# Reading a minibinder interface on peptidyl-prolyl cis-trans isomerase C

The starting design is an 86-residue helical minibinder that sits across a surface of loops, strands and short helices on its target, peptidyl-prolyl cis-trans isomerase C.

Target sequence: MARATARHILVSTEAKCNELKAAIEGGADFAEVAKENSSCPSSRQGGDLGSFGPGQMVKEFDTVVFSAPINVVQGPVKTQFGYHLLEVTSRQD

Starting design: GDEDFDAAVEAAKRLPSEEVREAVAEAVEEMGERESGEAWLLAMFLAGIDTPEDRARLRRLYRRLSREERRFFRALRRLLRRRLAR

The predicted pose of the binder on its target:
Amino acid sequence: MARATARHILVSTEAKCNELKAAIEGGADFAEVAKENSSCPSSRQGGDLGSFGPGQMVKEFDTVVFSAPINVVQGPVKTQFGYHLLEVTSRQD
Amino acid sequence: GDEDFDAAVEAAKRLPSEEVREAVAEAVEEMGERESGEAWLLAMFLAGIDTPEDRARLRRLYRRLSREERRFFRALRRLLRRRLAR
């Protein structure tokens, strides 16, 4: 059964989210950026979301996790909680 | 007001993070993606909850949920407690 792992960062503004995305695209370590900037408790674990199969997340996140290139940051994704960056860290088909 | 949230937090603190994440996925399957809205994402954050500041921050986000989205936490608390009983 297909499984993936992913991590994320949540910040309050789009401007900050874009700044962090650019930093990661420029070589900054995603986990360190999450520890320094993300407002979620997962920030202490580098933004880790753990492991999941297809359909275990809502559609937009699920689609990204099972189609995006591994270790390539995605986003911003807007939710009522703020702006998210998302990155697939592993995928098993 | 926050009874479902508080119960979910107390149950989640007693479970391994992976079990919490699996319970969230199960709740999404039961309620459906549309009815879950963005509540599932808030619930995923319970897996990392540790400090009173974590709880306070997540409570503020919970209070922004619609009534429909808050019902997700009712399902979640039941699923979490069931896992504790195993």

Binder helix 3 forms the centre of the interface. Its W40 rests against target M57, V58 and F61, its E38, L41 and L42 gather around target F81, and its F45 meets target H8 and C40. Helix 4 reaches target S39, P41 and R44 at one end and target Q80 and F81 at the other, while helix 2 lies along target L49, G50 and Q56.

All structures here are computed, and each effect comes from comparing predictions rather than from measurement. Every design is made from, and judged against, the best one so far, called the template. Substitutions always refer to the binder.

## Helix 3 and the flanking loops

The first design combines E33->G, W40->V and L65->F, and is expected to hurt. In the template, binder E33 touches target V58 and hydrogen bonds to the target K59 backbone, W40 covers the hydrophobic patch around target M57, and L65 meets target F81. The variant cannot be placed reliably, so its contacts are unknown and no single substitution takes the blame.

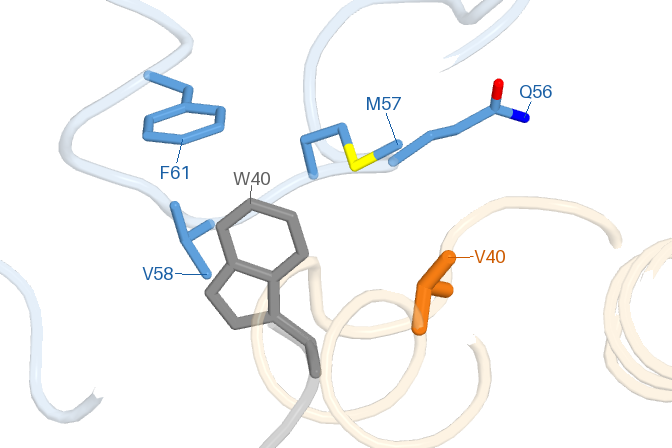
W40->V near target Q56, M57, V58 and F61, with the old side chain gray, the new one orange and target residues blue. Each close-up shows one of several predicted models, with close polar atoms joined by dashes; the discussion ignores those that don't recur across predictions.

E33->D alone should make little difference, and the template stays. The shorter acid gives up target V58 and K59 and only grazes target G55 and M57, while binder D50 gains a salt bridge to target R44. Either the old loop contacts matter little or the new pairing offsets them.

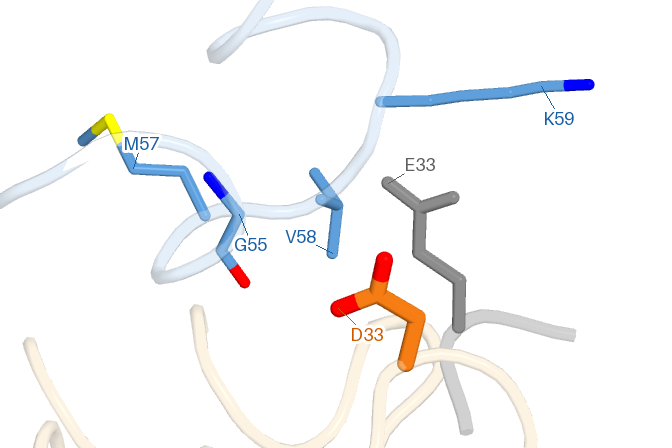
E33->D beside target G55, M57, V58 and K59.

F45->R is expected to hurt. Phenylalanine lies against target H8 and C40, whereas the arginine design has no dependable placement. A long, positively charged side chain may be a poor match for this site.

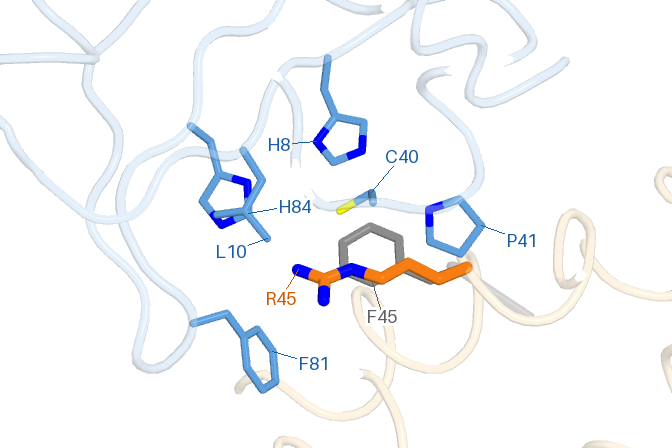
F45->R, overlaid on the template's pose, among target H8, C40, P41 and H84.

With L65->Y, the expected effect is harmful. The leucine touches target F81, and the variant's position on the target is uncertain. The loop may lack room for an aromatic ring, though there are no contacts to confirm this.

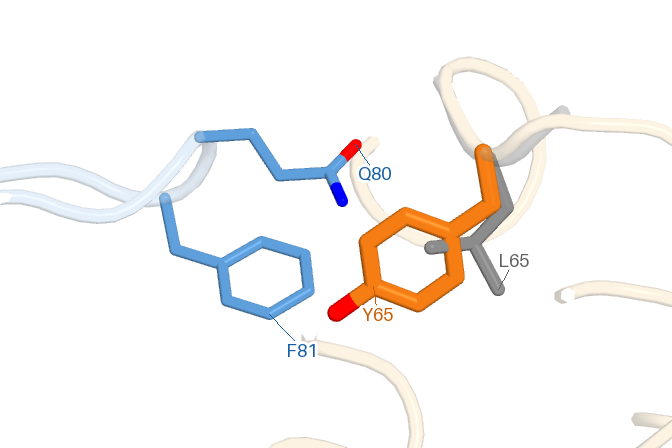
L65->Y, overlaid on the template's pose, beside target Q80 and F81.

F45->E is expected to help greatly, and this design becomes the template. Where the ring simply leans on target H8 and C40, glutamate hydrogen bonds to target H8 and to both the side chain and backbone of target S42, while fitting against target C40 and P41. Nearby, binder W40 gains a hydrogen bond to the target Q56 backbone, and binder L41 reaches target H8. The site appears to reward hydrogen bond acceptors, which a carboxylate supplies and the phenylalanine and arginine side chains do not.

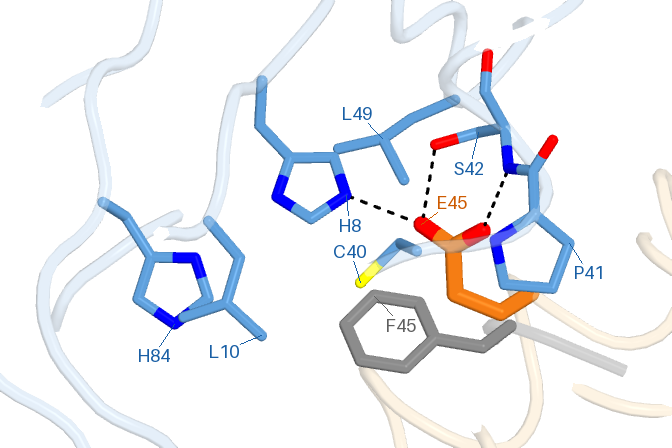
F45->E among target H8, C40, P41 and S42.

Pairing A25->S with L65->F is expected to hurt. Serine retains little of alanine's contact with target Q56, while phenylalanine touches target Q80 as well as F81. The result fits a preference for leucine over rings at binder position 65, but the serine could also be responsible.

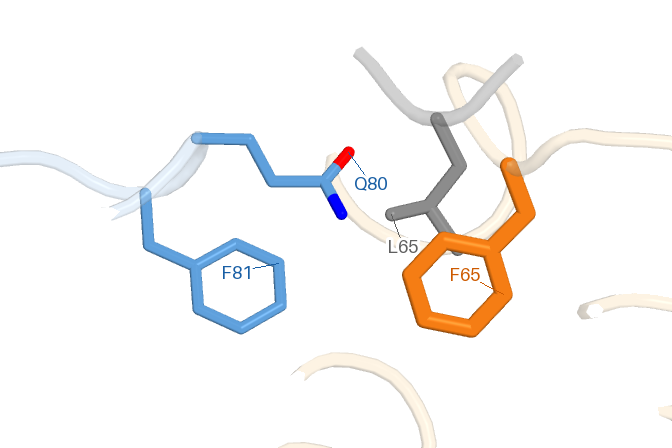
L65->F next to target Q80 and F81.

## Around target P41, R44 and D48

Together, E35->V, G48->Y and D50->K are expected to help, and all three enter the template. Tyrosine keeps glycine's backbone hydrogen bond to target R44, spreads over target P41, S42, Q45 and D48, and hydrogen bonds to that aspartate's side chain and backbone. Lysine replaces a salt bridge to target R44 with simple contact, and neither residue at binder position 35 has a consistent partner in this comparison. Filling the space beside the glycine is a plausible source of the gain, although it is not tested separately.

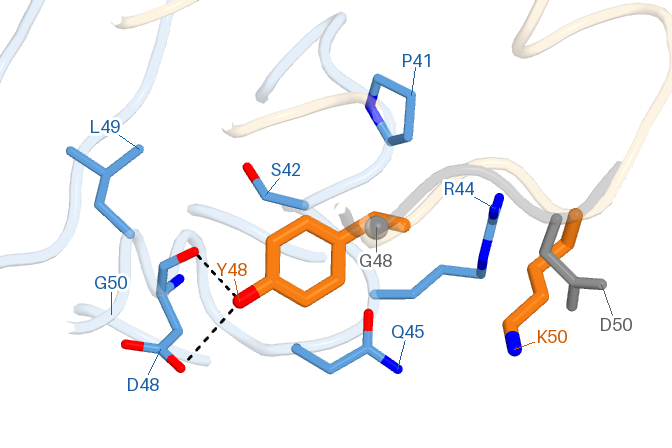
G48->Y and D50->K near target P41, S42, R44, Q45 and D48.

K50->R with L58->F is expected to hurt badly. Arginine scarcely reaches target R44, which the lysine rests against. Phenylalanine keeps leucine's contact with target P41 and adds target C40, so touching more residues does not ensure a better fit. Either substitution could carry the cost.

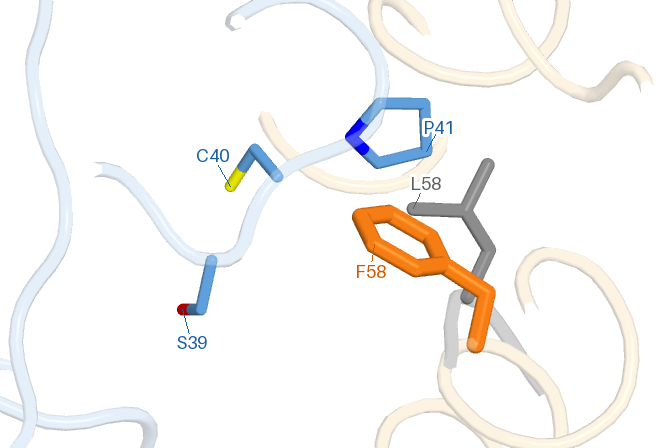
L58->F beside target S39, C40 and P41.

The design carrying Y48->H and R57->F is expected to help, and it takes over as the template. Histidine loses tyrosine's hydrogen bond to the target D48 side chain, keeps the one to its backbone, and adds one to target Q45. At binder position 57, an arginine that only brushes target S39 gives way to a ring seated on target L10, S39 and C40. Better polar geometry, added hydrophobic contact or both may account for the gain.

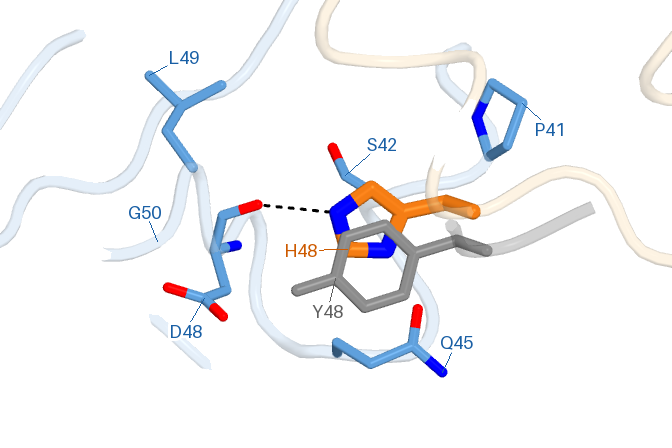
Y48->H among target P41, S42, Q45 and D48.

## The surface from target D48 to F61

A large penalty is expected from W40->V with D54->E. Tryptophan spans target F52, M57, V58 and F61, whereas valine hardly reaches target Q56 and M57. Binder A25, V35 and M44 also lose contacts. Glutamate preserves aspartate's contact with target P41 and its salt bridge to target R44, so the missing ring is the likelier cause.

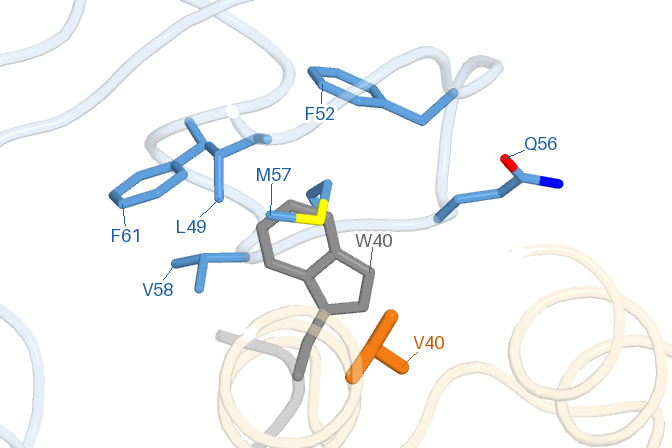
W40->V facing target F52, M57, V58 and F61.

Combining W40->Q, H48->E and R64->E is expected to hurt severely. Glutamine hydrogen bonds to the target Q56 backbone but abandons target F52, V58 and F61. Binder E48 loses histidine's hydrogen bonds to target Q45 and D48, and may be repelled by that aspartate. Binder E64 still bonds to target Q80, now through its own backbone. These effects cannot be separated.

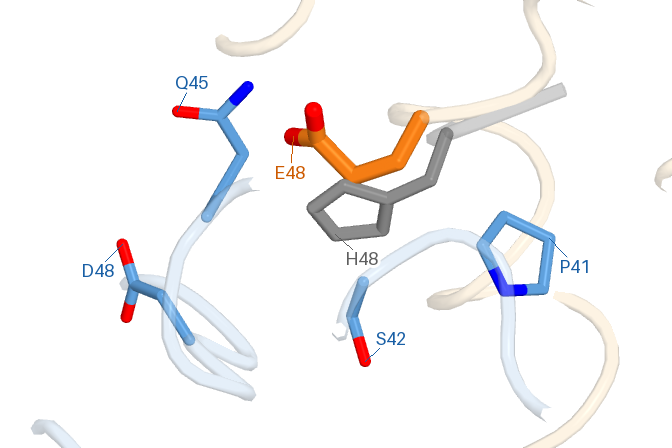
H48->E near target P41, S42, Q45 and D48.

On its own, R21->N is expected to hurt. In this template the arginine forms a salt bridge with target D48 and lies over target G50, while asparagine merely skims target L49. The shorter, neutral side chain probably lacks both the reach and the charge this position needs.

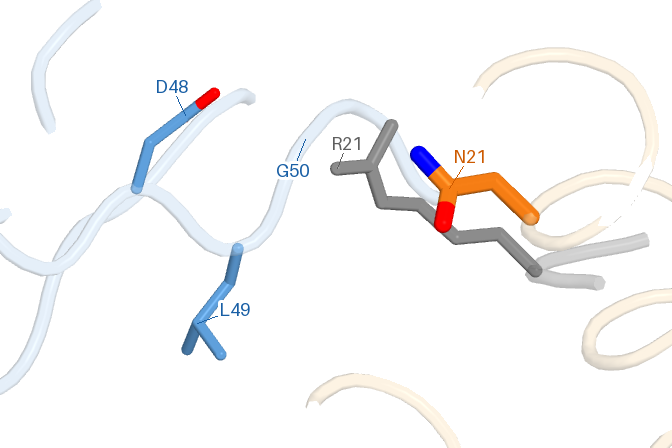
R21->N beside target D48, L49 and G50.

V28->A, S36->P and L58->A are together expected to do considerable harm. The two alanines lose the contacts that valine makes with target M57 and leucine with target P41, and proline drops serine's faint touch on target V58. Binder W40 also slips off target F61. Trimming hydrophobic side chains may leave gaps at two separate sites, and proline may alter the loop leading into helix 3.

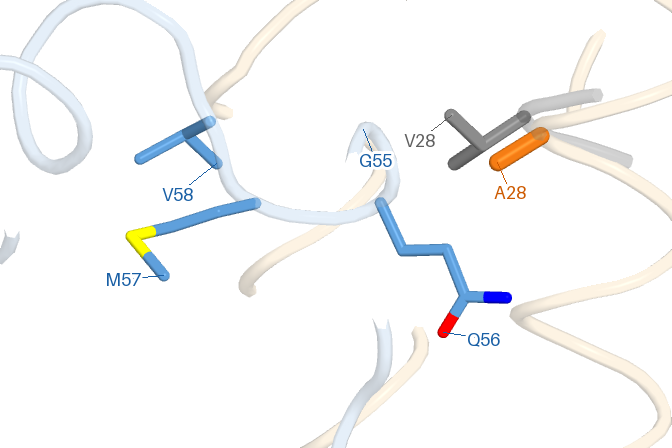
V28->A near target G55, Q56, M57 and V58.

## Between target F81 and P41

D54->Q plus L61->E is expected to hurt substantially. Neutral glutamine stays against target P41 but forfeits the salt bridge to target R44. Glutamate keeps leucine's contact with target F81 and adds hydrogen bonds to target Q80, yet binder L65 and E69 lose their respective holds on those two residues. The new bonds apparently do not repay a broken charge pair, a charge beside an aromatic ring, or both.

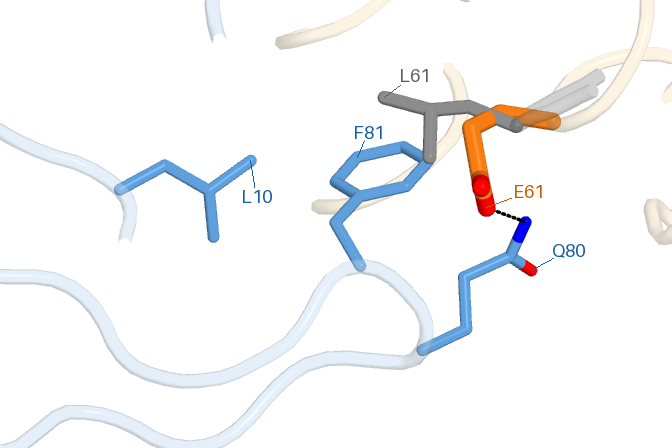
L61->E with target L10, Q80 and F81.

The next design introduces L41->F, L42->F and H48->F, and is expected to hurt a great deal. The first two rings retain the leucines' partners, target H8 and L49 for one and target F81 for the other. The third adds contact with target L49 but cannot make histidine's side-chain hydrogen bonds. Lost polar bonds and crowding along helix 3 are both reasonable explanations.

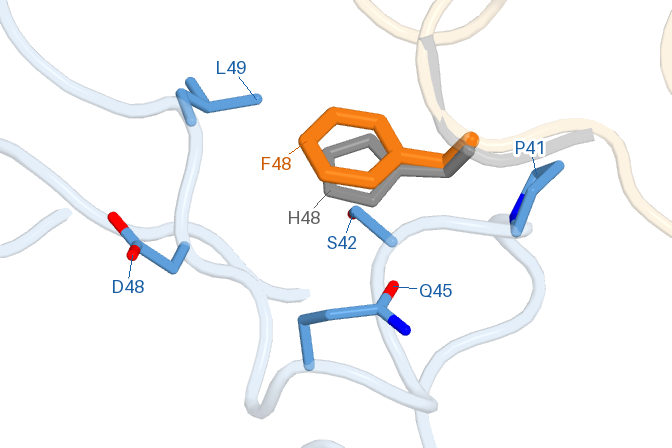
H48->F among target P41, S42, Q45, D48 and L49.

Marked harm is expected when H48->N accompanies F57->W. Asparagine still touches target P41 and S42, but the hydrogen bonds to target R44, Q45 and D48 disappear. Tryptophan stays on target S39 and C40 while exchanging target L10 for P41. Being polar or aromatic may not suffice at these positions when the shape changes.

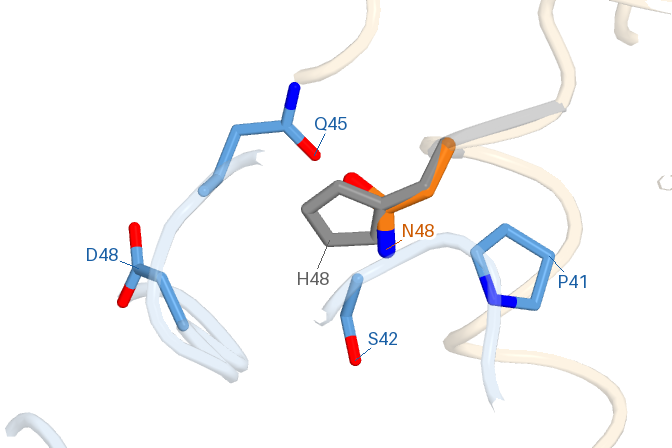
H48->N beside target P41, S42, Q45 and D48.

As a group, R34->E, W40->Q and H48->R are expected to hurt. Binder position 34 has no stable target contact before or after. Glutamine trades tryptophan's hydrophobic coverage for hydrogen bonds to the backbone of target Q56 and M57. Arginine gains a salt bridge to target D48 but loses the bonds to target R44 and Q45. The penalty is smaller than when W40->Q comes with an acid at binder position 48, which fits the negative charge of target D48, though those designs also differ elsewhere.

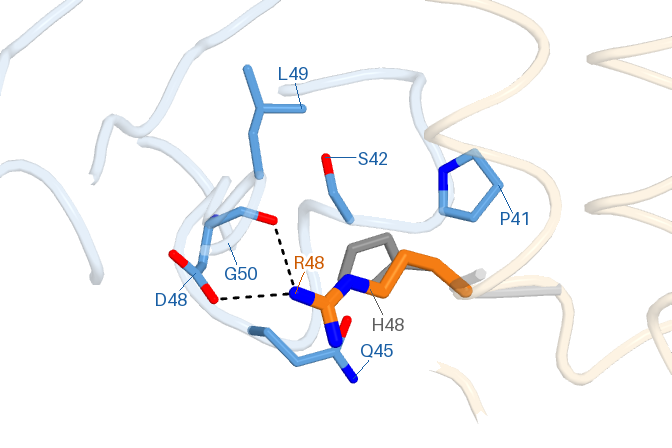
H48->R near target P41, S42, Q45 and D48.

## The rim of the interface

S36->F with E69->T is expected to hurt. Phenylalanine finds no lasting partner where serine lightly touches target V58, and threonine loses glutamate's hydrogen bond to target Q80, probably for lack of reach. Binder L42 also leaves target F81 and binder F57 leaves target L10, suggesting a wider shift in fit.

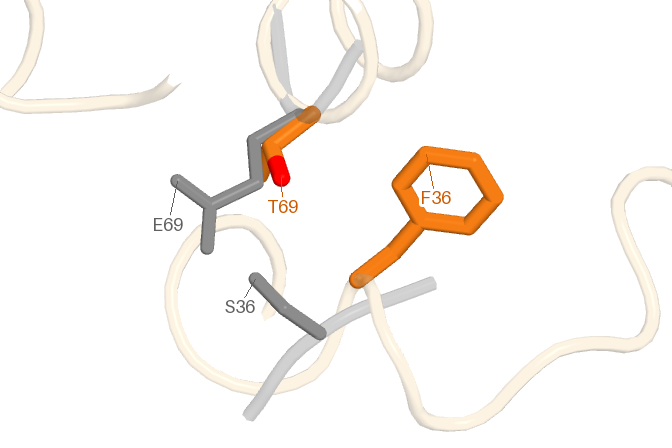
S36->F and E69->T, with the template overlaid on the new pose and no target residue near enough to draw.

By itself, L58->Y is expected to hurt sharply. Leucine sits against target P41, whereas tyrosine makes no consistent target contact, and the neighbouring binder F57 moves from target L10 to P41. Designs containing phenylalanine or alanine here also fare much worse, so the position seems to suit a medium-sized aliphatic side chain.

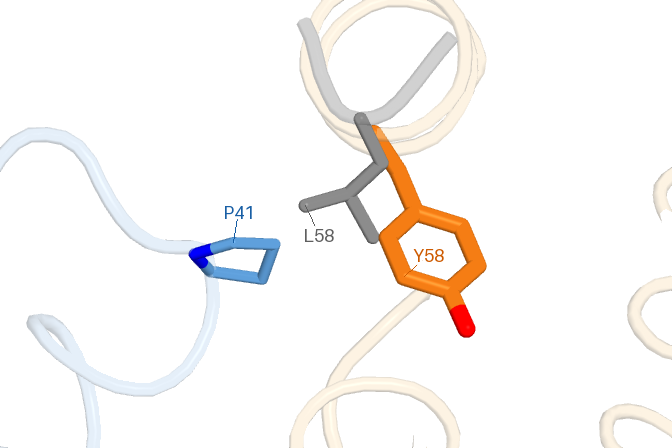
L58->Y beside target P41.

## The whole interface

The best design overall carries E35->V, F45->E, G48->H (by way of tyrosine), D50->K and R57->F. Its interface is confidently modelled, and it is predicted to bind far better than the starting design.

Final design: GDEDFDAAVEAAKRLPSEEVREAVAEAVEEMGERVSGEAWLLAMELAHIKTPEDRAFLRRLYRRLSREERRFFRALRRLLRRRLAR

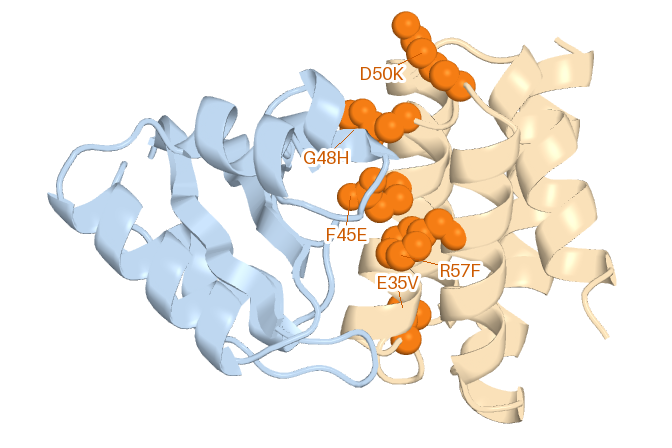
The final complex, with the target pale blue, the binder pale orange and side chains that differ from the start as orange spheres.

The predictions favor a helix 3 that offers this target both polar and hydrophobic chemistry. The clearest preference is for glutamate at binder position 45, accepting hydrogen bonds from target H8 and S42. Single substitutions also support binder R21 for pairing with target D48, L58 against target P41, and L65 against target F81.

Combined substitutions give less direct support to the rest. They favor tryptophan at binder position 40 over target F52, M57, V58 and F61, histidine at 48 for bonding to target Q45 and the target D48 backbone, and phenylalanine at 57 reaching target L10. They also favor an acid at binder position 54 opposite target R44, and leucine at 61 beside target F81.

On the binder, the predictions argue against arginine at 45, aromatic rings at 58 or 65, and smaller side chains at 21 or 40. Polar groups look most useful where the target offers matching partners, and least useful where they replace a well-fitted hydrophobic contact.